# Substitutions in a minibinder against a sigma-70 region 2 domain protein

A phenylalanine with an aspartate as its next neighbour marked the helical site studied here, on the RNA polymerase sigma-70 region 2 domain-containing protein of Niastella vici. All structures and effects on binding described below were computed by prediction, and none was measured at the bench.

Target sequence, possibly a single domain of the protein: MDLTDEIYMKEVQNGRLEAMAVLFDRYQVRMYNYFFKLSFDASQSEDLTQQLFIRALHYRNSFRPEQGHVKTWLYRMAVNLHIDHMKRQAKYRMTVMPLDDVHGEVVEMTTSNFTEAVGFVTHHFGNNLD

Starting minibinder, 89 residues: MSEETEKRLREILDGFKAQIRSIARTGSQKKLDKFLAKLAEVVKNMSPGSAERLSELIVRYNRFERILHLYRKEEGLEDEDEDEDEDED

Modelled complex:
Amino acid sequence: MDLTDEIYMKEVQNGRLEAMAVLFDRYQVRMYNYFFKLSFDASQSEDLTQQLFIRALHYRNSFRPEQGHVKTWLYRMAVNLHIDHMKRQAKYRMTVMPLDDVHGEVVEMTTSNFTEAVGFVTHHFGNNLD
Amino acid sequence: MSEETEKRLREILDGFKAQIRSIARTGSQKKLDKFLAKLAEVVKNMSPGSAERLSELIVRYNRFERILHLYRKEEGLEDEDEDEDEDED
């Protein structure tokens, strides 16, 4: 069994932020599924998963190995992120005219294009007759 | 998936990491097209299962590089590789 989650997290705390890639690879599907069960919105779930790992980088020094495992720390952060998102949604509903955040709708097209392009190439060379 | 197959796919990913990182940072369509051409050649010689697994590894690495890039921008660290205003016009 790989007990190196805490080792990788220690490397992240020491400034080797790319070590988070191992934790991301291990947990991102589980975090996506967690958010998806709460909203049934794929796009929002991807966005929240991304935000979770950005927060994990920001708050990396709050992890204490003597207080628990990295997995538990990540799930706690996911719960808090979900609560924060719900508060944001409630505030948005309370606003009579939501006309302030115009710049947000153009920013995130590149990641989706990469995923679709890679999937197309690998699928095109697979057997997909029918 | 066997451990040997996974290790080999990870080695192939390692060979692409610089290209994926550059695409994640710049959003360059030219770099994406070049990468896709190389990927197509590599995948041609793979079983469909291995090709699909490699695709998953590549997409995950790209997402992580986007996360790291966004984090560094929020911290005010250098984001000097976003020069897209040169070859327009």

In the starting model, binder helix 3 lay across that phenylalanine, target F24, and reached as far as target H58. Helices 1 and 2 and the beginning of helix 3 met a separate target segment, from F114 to F125. Each mutant was made from, and compared with, the baseline, meaning the best design up to that point. All substitutions were in the binder.

1. The first mutant combined A51L and Y71I in helix 3. Binder A51 had only grazed target T122, whereas Y71 had rested against target L17, L57 and H58 and hydrogen-bonded to target R60. The pair was predicted to impair binding severely, and the mutant could not be placed reliably on the target. Isoleucine lacks the reach and hydroxyl of tyrosine, a plausible cause, although A51L may also have contributed.

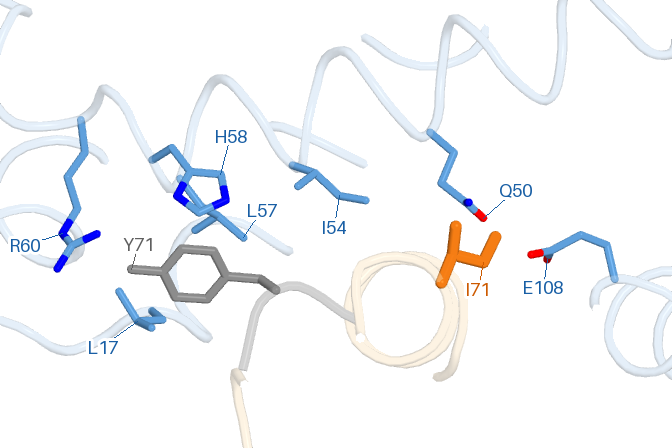
Y71I overlaid on the baseline pose, with the old side chain in gray, the new one in orange, and target residues including L17, L57, H58 and R60 in blue. Each close-up shows one of several predicted models, with close polar atoms joined by dashes; the description keeps to bonds found in a majority of the models.

2. F64D and E75I were introduced together. The ring of binder F64 had sat among target E18, M20, A21 and F24, and E75 had hydrogen-bonded to target H58. A large predicted loss followed, with no dependable binding geometry. Burying a carboxylate near target E18 and removing a polar partner of H58 could each have been costly, but their shares could not be separated.

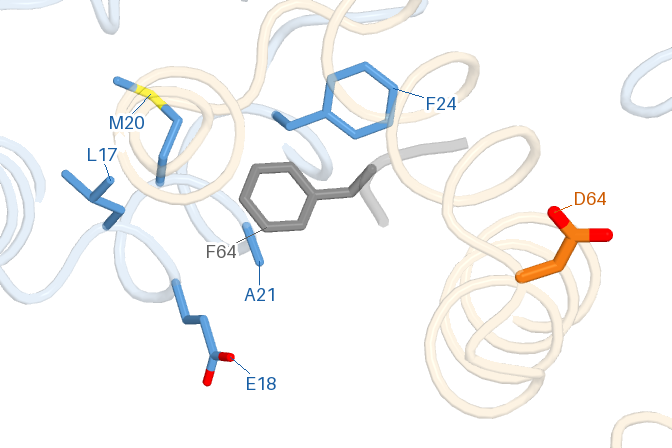
F64D overlaid on the baseline pose, beside target E18, M20, A21 and F24.

3. F64Q alone exchanged the same ring, lodged against target M20, A21 and F24, for a neutral amide. The modelled interaction became much weaker, and the binder's position was uncertain. Since no charge was added, the likely cause was the removal of a large hydrophobic side chain from a mostly nonpolar contact.

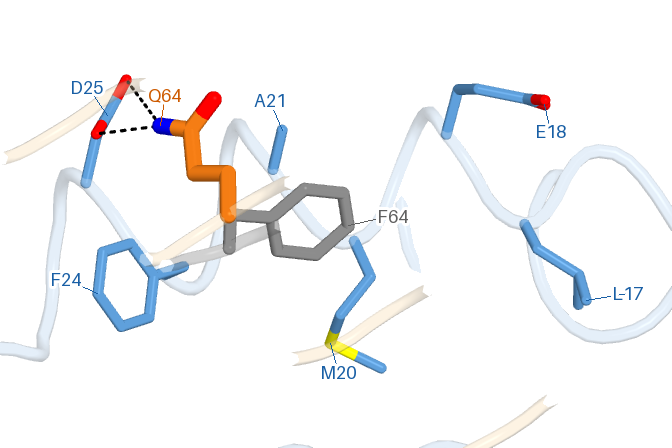
F64Q among target E18, M20, A21 and F24.

4. L68M altered a helix 3 leucine that leaned on target L17. Predicted binding was essentially unchanged, and the starting design remained the baseline. Methionine kept the L17 contact, and binder L70 additionally reached target Q50. A flexible hydrophobic side chain of similar size apparently served as well as leucine.

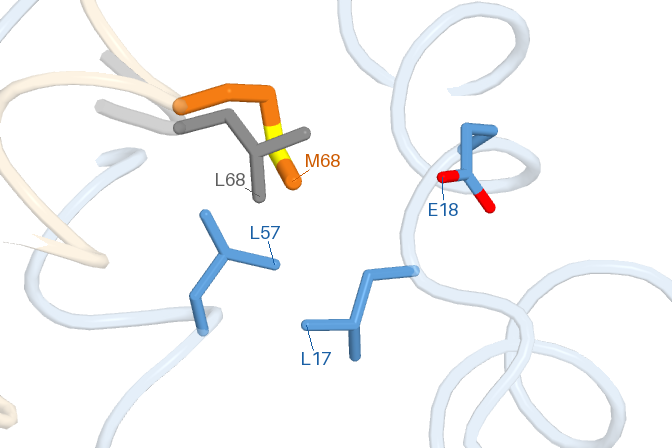
L68M with target L17, E18 and L57.

5. E74D shortened a helix 3 glutamate that had hydrogen-bonded to target H58. The mutant performed about as well as the baseline in silico and was not retained. Aspartate only brushed target I54 and H58, which suggested that the original hydrogen bond contributed little, perhaps because binder E75 also engaged that histidine.

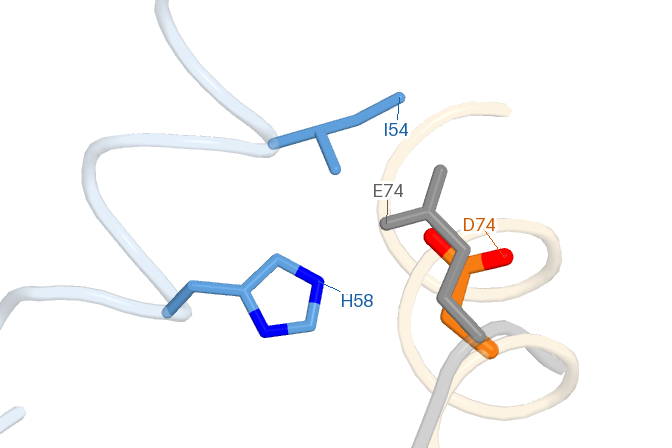
E74D beside target I54 and H58.

6. A51L was paired with I67S. Binder A51 had lain at the fringe of target T122, while I67 had nestled among target F24, Q50, F53 and I54. The combination was expected to hurt binding, and it yielded no trustworthy pose. A small, polar serine would probably have left this hydrophobic hollow unfilled, though its effect was not isolated from that of A51L.

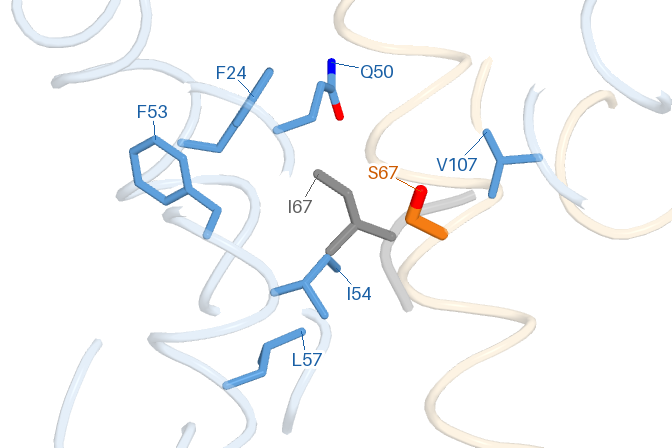
I67S with target F24, Q50, F53 and I54.

7. R60S removed the binder's helix 3 arginine that had formed a salt bridge with target D25. This substitution was predicted to improve binding, and the mutant became the baseline. The serine hydrogen-bonded to target Q28 instead. A short polar group may have fitted this spot more easily than a long, flexible arginine, whose salt bridge had to offset the cost of ordering it.

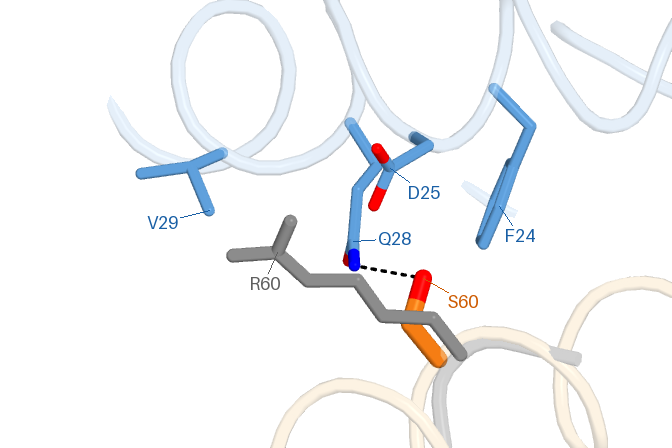
R60S near target F24, D25 and Q28.

8. S60I and I67W enlarged the serine bonded to target Q28 and the isoleucine seated among target F24, Q50, F53 and I54. The mutant underperformed the baseline by a wide margin in silico, and no reliable complex emerged. An isoleucine side chain could not have made the serine's hydrogen bond, and tryptophan may have been too bulky for the hollow. Either or both could have been responsible.

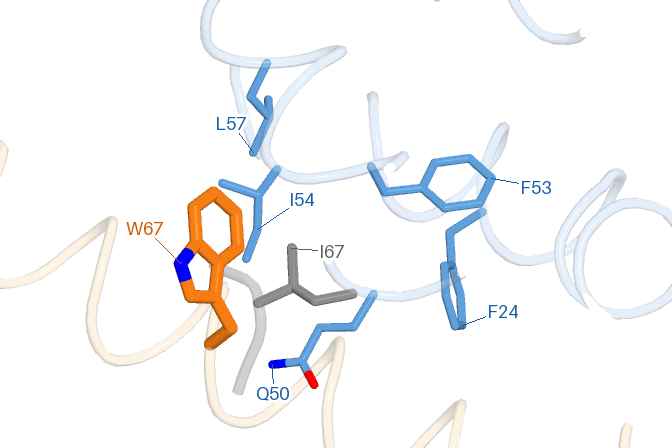
I67W with target F24, Q50, F53, I54 and L57.

9. I67L changed only the branching of the side chain facing target F24, Q50, F53 and I54. The result was a predicted loss. Leucine kept the other partners but no longer reached F24. Binder L70 also parted from target I54, and E74 from target H58, while binder R66 and L68 gained contacts with target T110 and E18, respectively. The hollow thus seemed to select for shape as well as hydrophobicity.

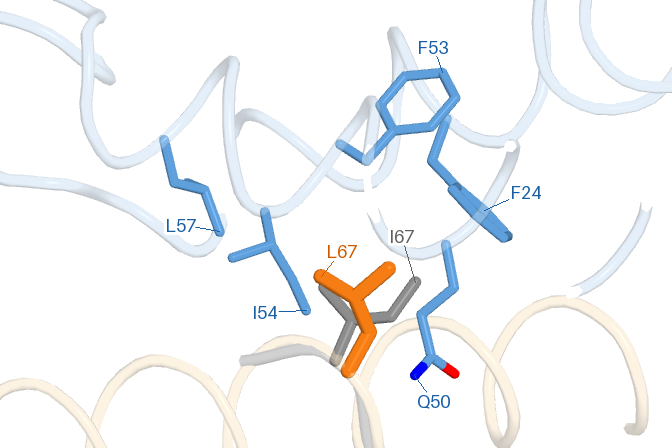
I67L among target F24, Q50, F53 and I54.

10. A51H accompanied F64L, replacing an alanine in marginal contact with target T122 and the ring set against target E18, M20, A21 and F24. The modelled interaction weakened sharply, leaving the binder without a well-defined placement. Leucine may have covered the patch less fully than phenylalanine, but the histidine could also have interfered.

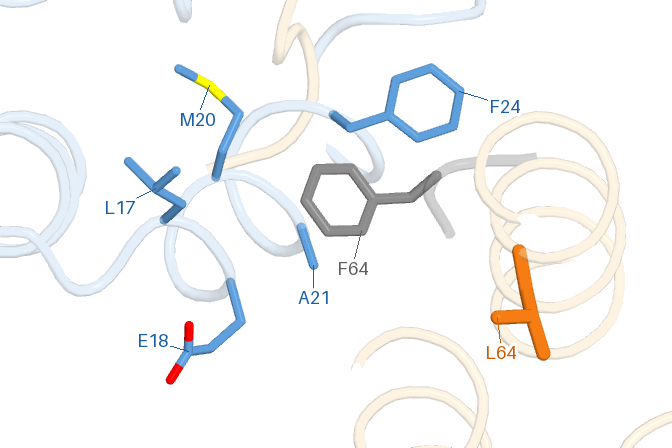
F64L overlaid on the baseline pose, with target E18, M20, A21 and F24.

11. I20L in helix 1 and N62T in helix 3 both changed residues that touched target F114. No appreciable change in binding was predicted, and neither was carried forward. Both new side chains still met F114. Other contacts were traded: binder S60 and R63 gained hydrogen bonds to target D25 and T115, for example, while binder R10 lost its salt bridge to D25. These changes may have roughly cancelled.

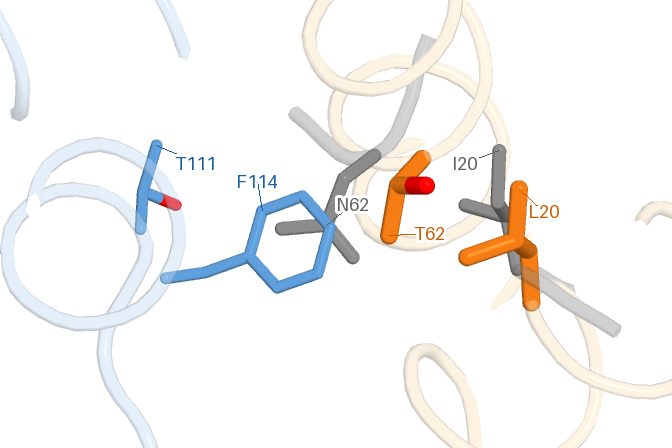
N62T and I20L with target T111 and F114.

12. N62R and L70K placed positive charges on helix 3, where the asparagine had contacted target F114 and the leucine target I54. The mutant outperformed the baseline in silico and replaced it. R62 kept the F114 contact and hydrogen-bonded to target T111, while K70 still lay against I54, presumably through its aliphatic stem. Target D25 gained a salt bridge from binder R53 and a hydrogen bond from S60, although the like-charged binder E6 also came close. The gains apparently outweighed the lost links from binder R63 to target E46 and from E74 to target H58, but neither substitution could be credited alone.

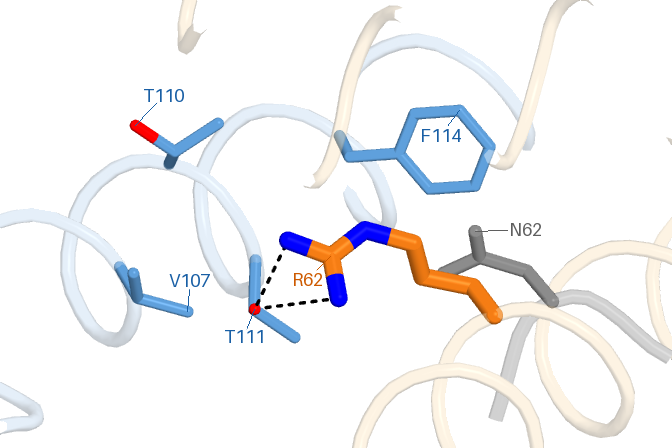
N62R beside target T110, T111 and F114.

13. R10I was combined with Y71W. In helix 1, R10 had touched target V22 and paired with D25; Y71 had contacted target L17, L57 and H58 and hydrogen-bonded to target R60. Together the substitutions were expected to hurt binding greatly. I10 merely skimmed target Y8, and W71 lay against target L17, I54, L57 and H58 without the hydrogen bond. A larger aromatic surface seemingly could not make up for the polar interactions lost at these positions.

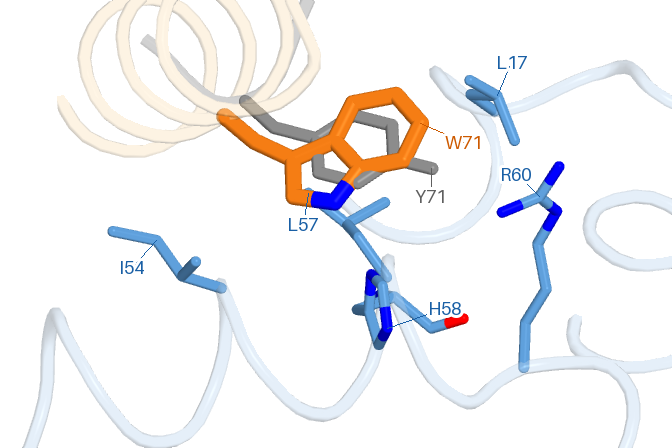
Y71W with target L17, I54, L57, H58 and R60.

14. F35M and K70M put methionine in place of a helix 2 ring touching target F114 and the lysine lying on target I54. Predicted binding stayed about level, so the baseline was kept. The binder shifted, with M70 still on I54 but M35 lacking a consistent partner, and binder I20, I23 and L32 all left F114. That this cost so little suggested that the packing around F114 was dispensable.

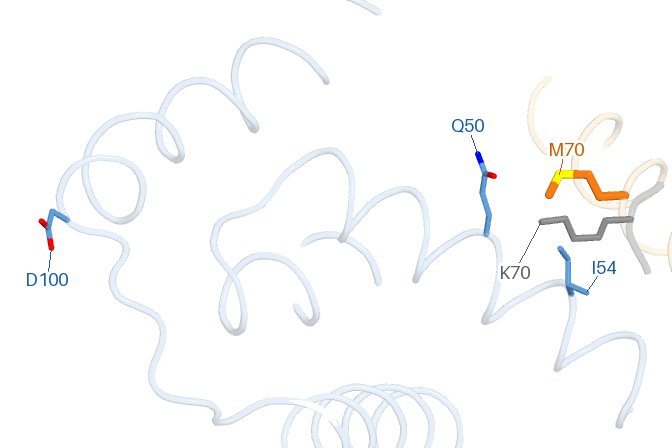
K70M near target Q50, I54 and D100.

15. F35I and K70R changed the same positions, the partners of target F114 and I54, respectively. This pair was predicted to impair binding. The pose moved, I35 made no lasting contact, and R70 stayed on I54. Binder I23 and L32 left F114, R72 gained a salt bridge to target E18, and R10 lost its own to target D25. Since the previous mutant had shed F114 contacts without penalty, the broken D25 pairing was a likelier explanation, though a tentative one.

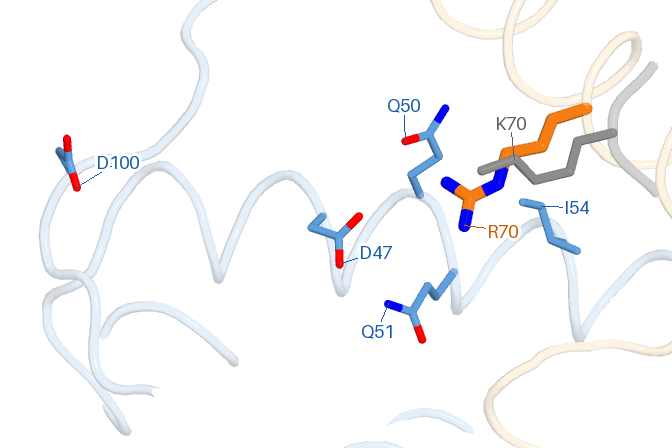
K70R with target D47, Q50, Q51 and I54.

16. L36E and Y61Q were made together. In helix 2, L36 had rested on target A117, V118 and V121; in helix 3, Y61 had touched target A21 and hydrogen-bonded to E18. The outcome was a predicted gain, and both substitutions entered the baseline. E36 had no stable target contact, and Q61 scarcely reached A21. In the shifted pose, binder I20 and L39 withdrew from the target's F114–T122 stretch, while R72 paired with target E18 and both E74 and E75 gained contact with target H58. The benefit may have come from a reseating of helix 3, as the new side chains' own contacts did not explain it.

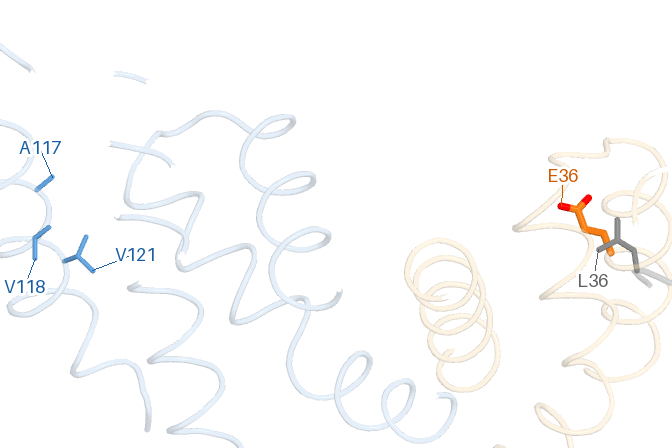
L36E with target A117, V118 and V121.

17. F64L was next made alone, replacing the ring that contacted target E18, M20, A21 and F24. The modelled interaction grew weaker. Leucine retained M20, A21 and F24 but lost E18, and the binder moved so that its E36, S55 and V59 met target F120, V121 and A117, respectively. Taken with the aspartate and glutamine mutants, this suggested that the patch needed the breadth of an aromatic ring as well as its nonpolar character.

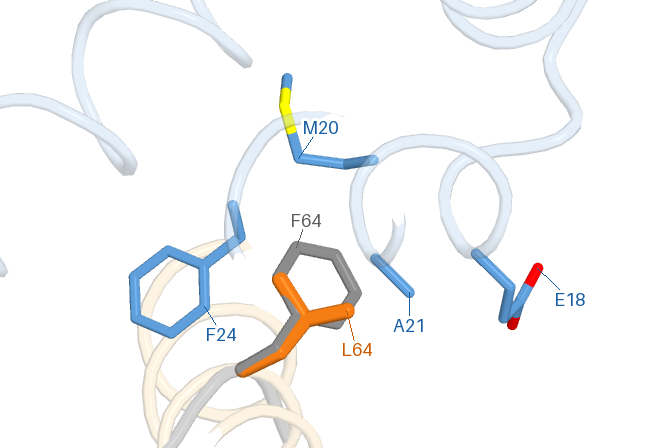
F64L with target E18, M20, A21 and F24, the baseline binder overlaid on the mutant's pose.

18. L68I introduced a beta-branched side chain where leucine had touched target L17. The substitution was neutral in silico and was not adopted. Isoleucine preserved the L17 contact despite a shift in pose. As with methionine, the position appeared to tolerate different shapes among medium-sized hydrophobic residues.

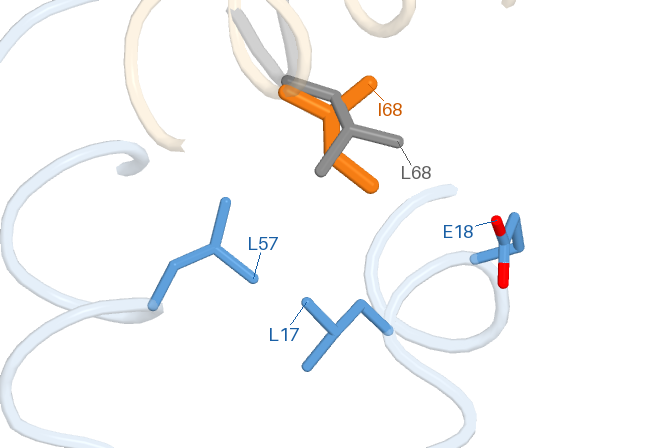
L68I with target L17, E18 and L57, the baseline binder overlaid on the mutant's pose.

The best design overall was mutant 16, which carried L36E, R60S, Y61Q, N62R and L70K. It far outperformed the starting design in silico, and its interface was predicted with confidence.

Final sequence: MSEETEKRLREILDGFKAQIRSIARTGSQKKLDKFEAKLAEVVKNMSPGSAERLSELIVSQRRFERILHKYRKEEGLEDEDEDEDEDED

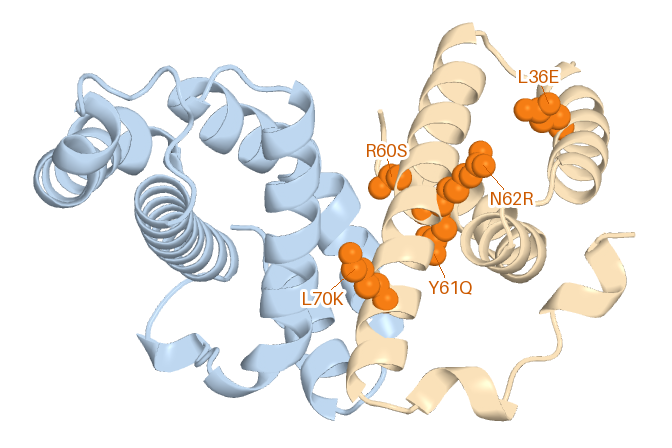
The whole final complex, with the target in pale blue, the binder in pale orange, and side chains that differ from the start as orange spheres.

The predictions favored a binder that laid helix 3 across the target helices bearing L17–Q28 and Q50–R60; the initial contacts with target F114–F125 were absent from the final interface. At the centre, they favored phenylalanine at binder position 64, against target M20, A21 and F24, and isoleucine at 67, against target F24, Q50 and F53. Tyrosine at 71 combined hydrophobic contact with a hydrogen bond to target R60, although it was only ever replaced alongside another residue. Position 68 accepted leucine, methionine or isoleucine, and several side chains with aliphatic stems at 70 reached target I54.

Around this core, the favored arrangement was polar. A small hydrogen-bonding serine at binder position 60 faced target D25 and Q28, binder R10 and R53 paired with D25, and R63 contacted target F24 and Q28. Binder R72 paired with target E18, and E74 and E75 met target H58. The predictions argued against polar or smaller residues at 64 and against even a change of branching at 67. Less certainly, they also disfavored giving up Y71 or the salt bridge from binder R10 to target D25.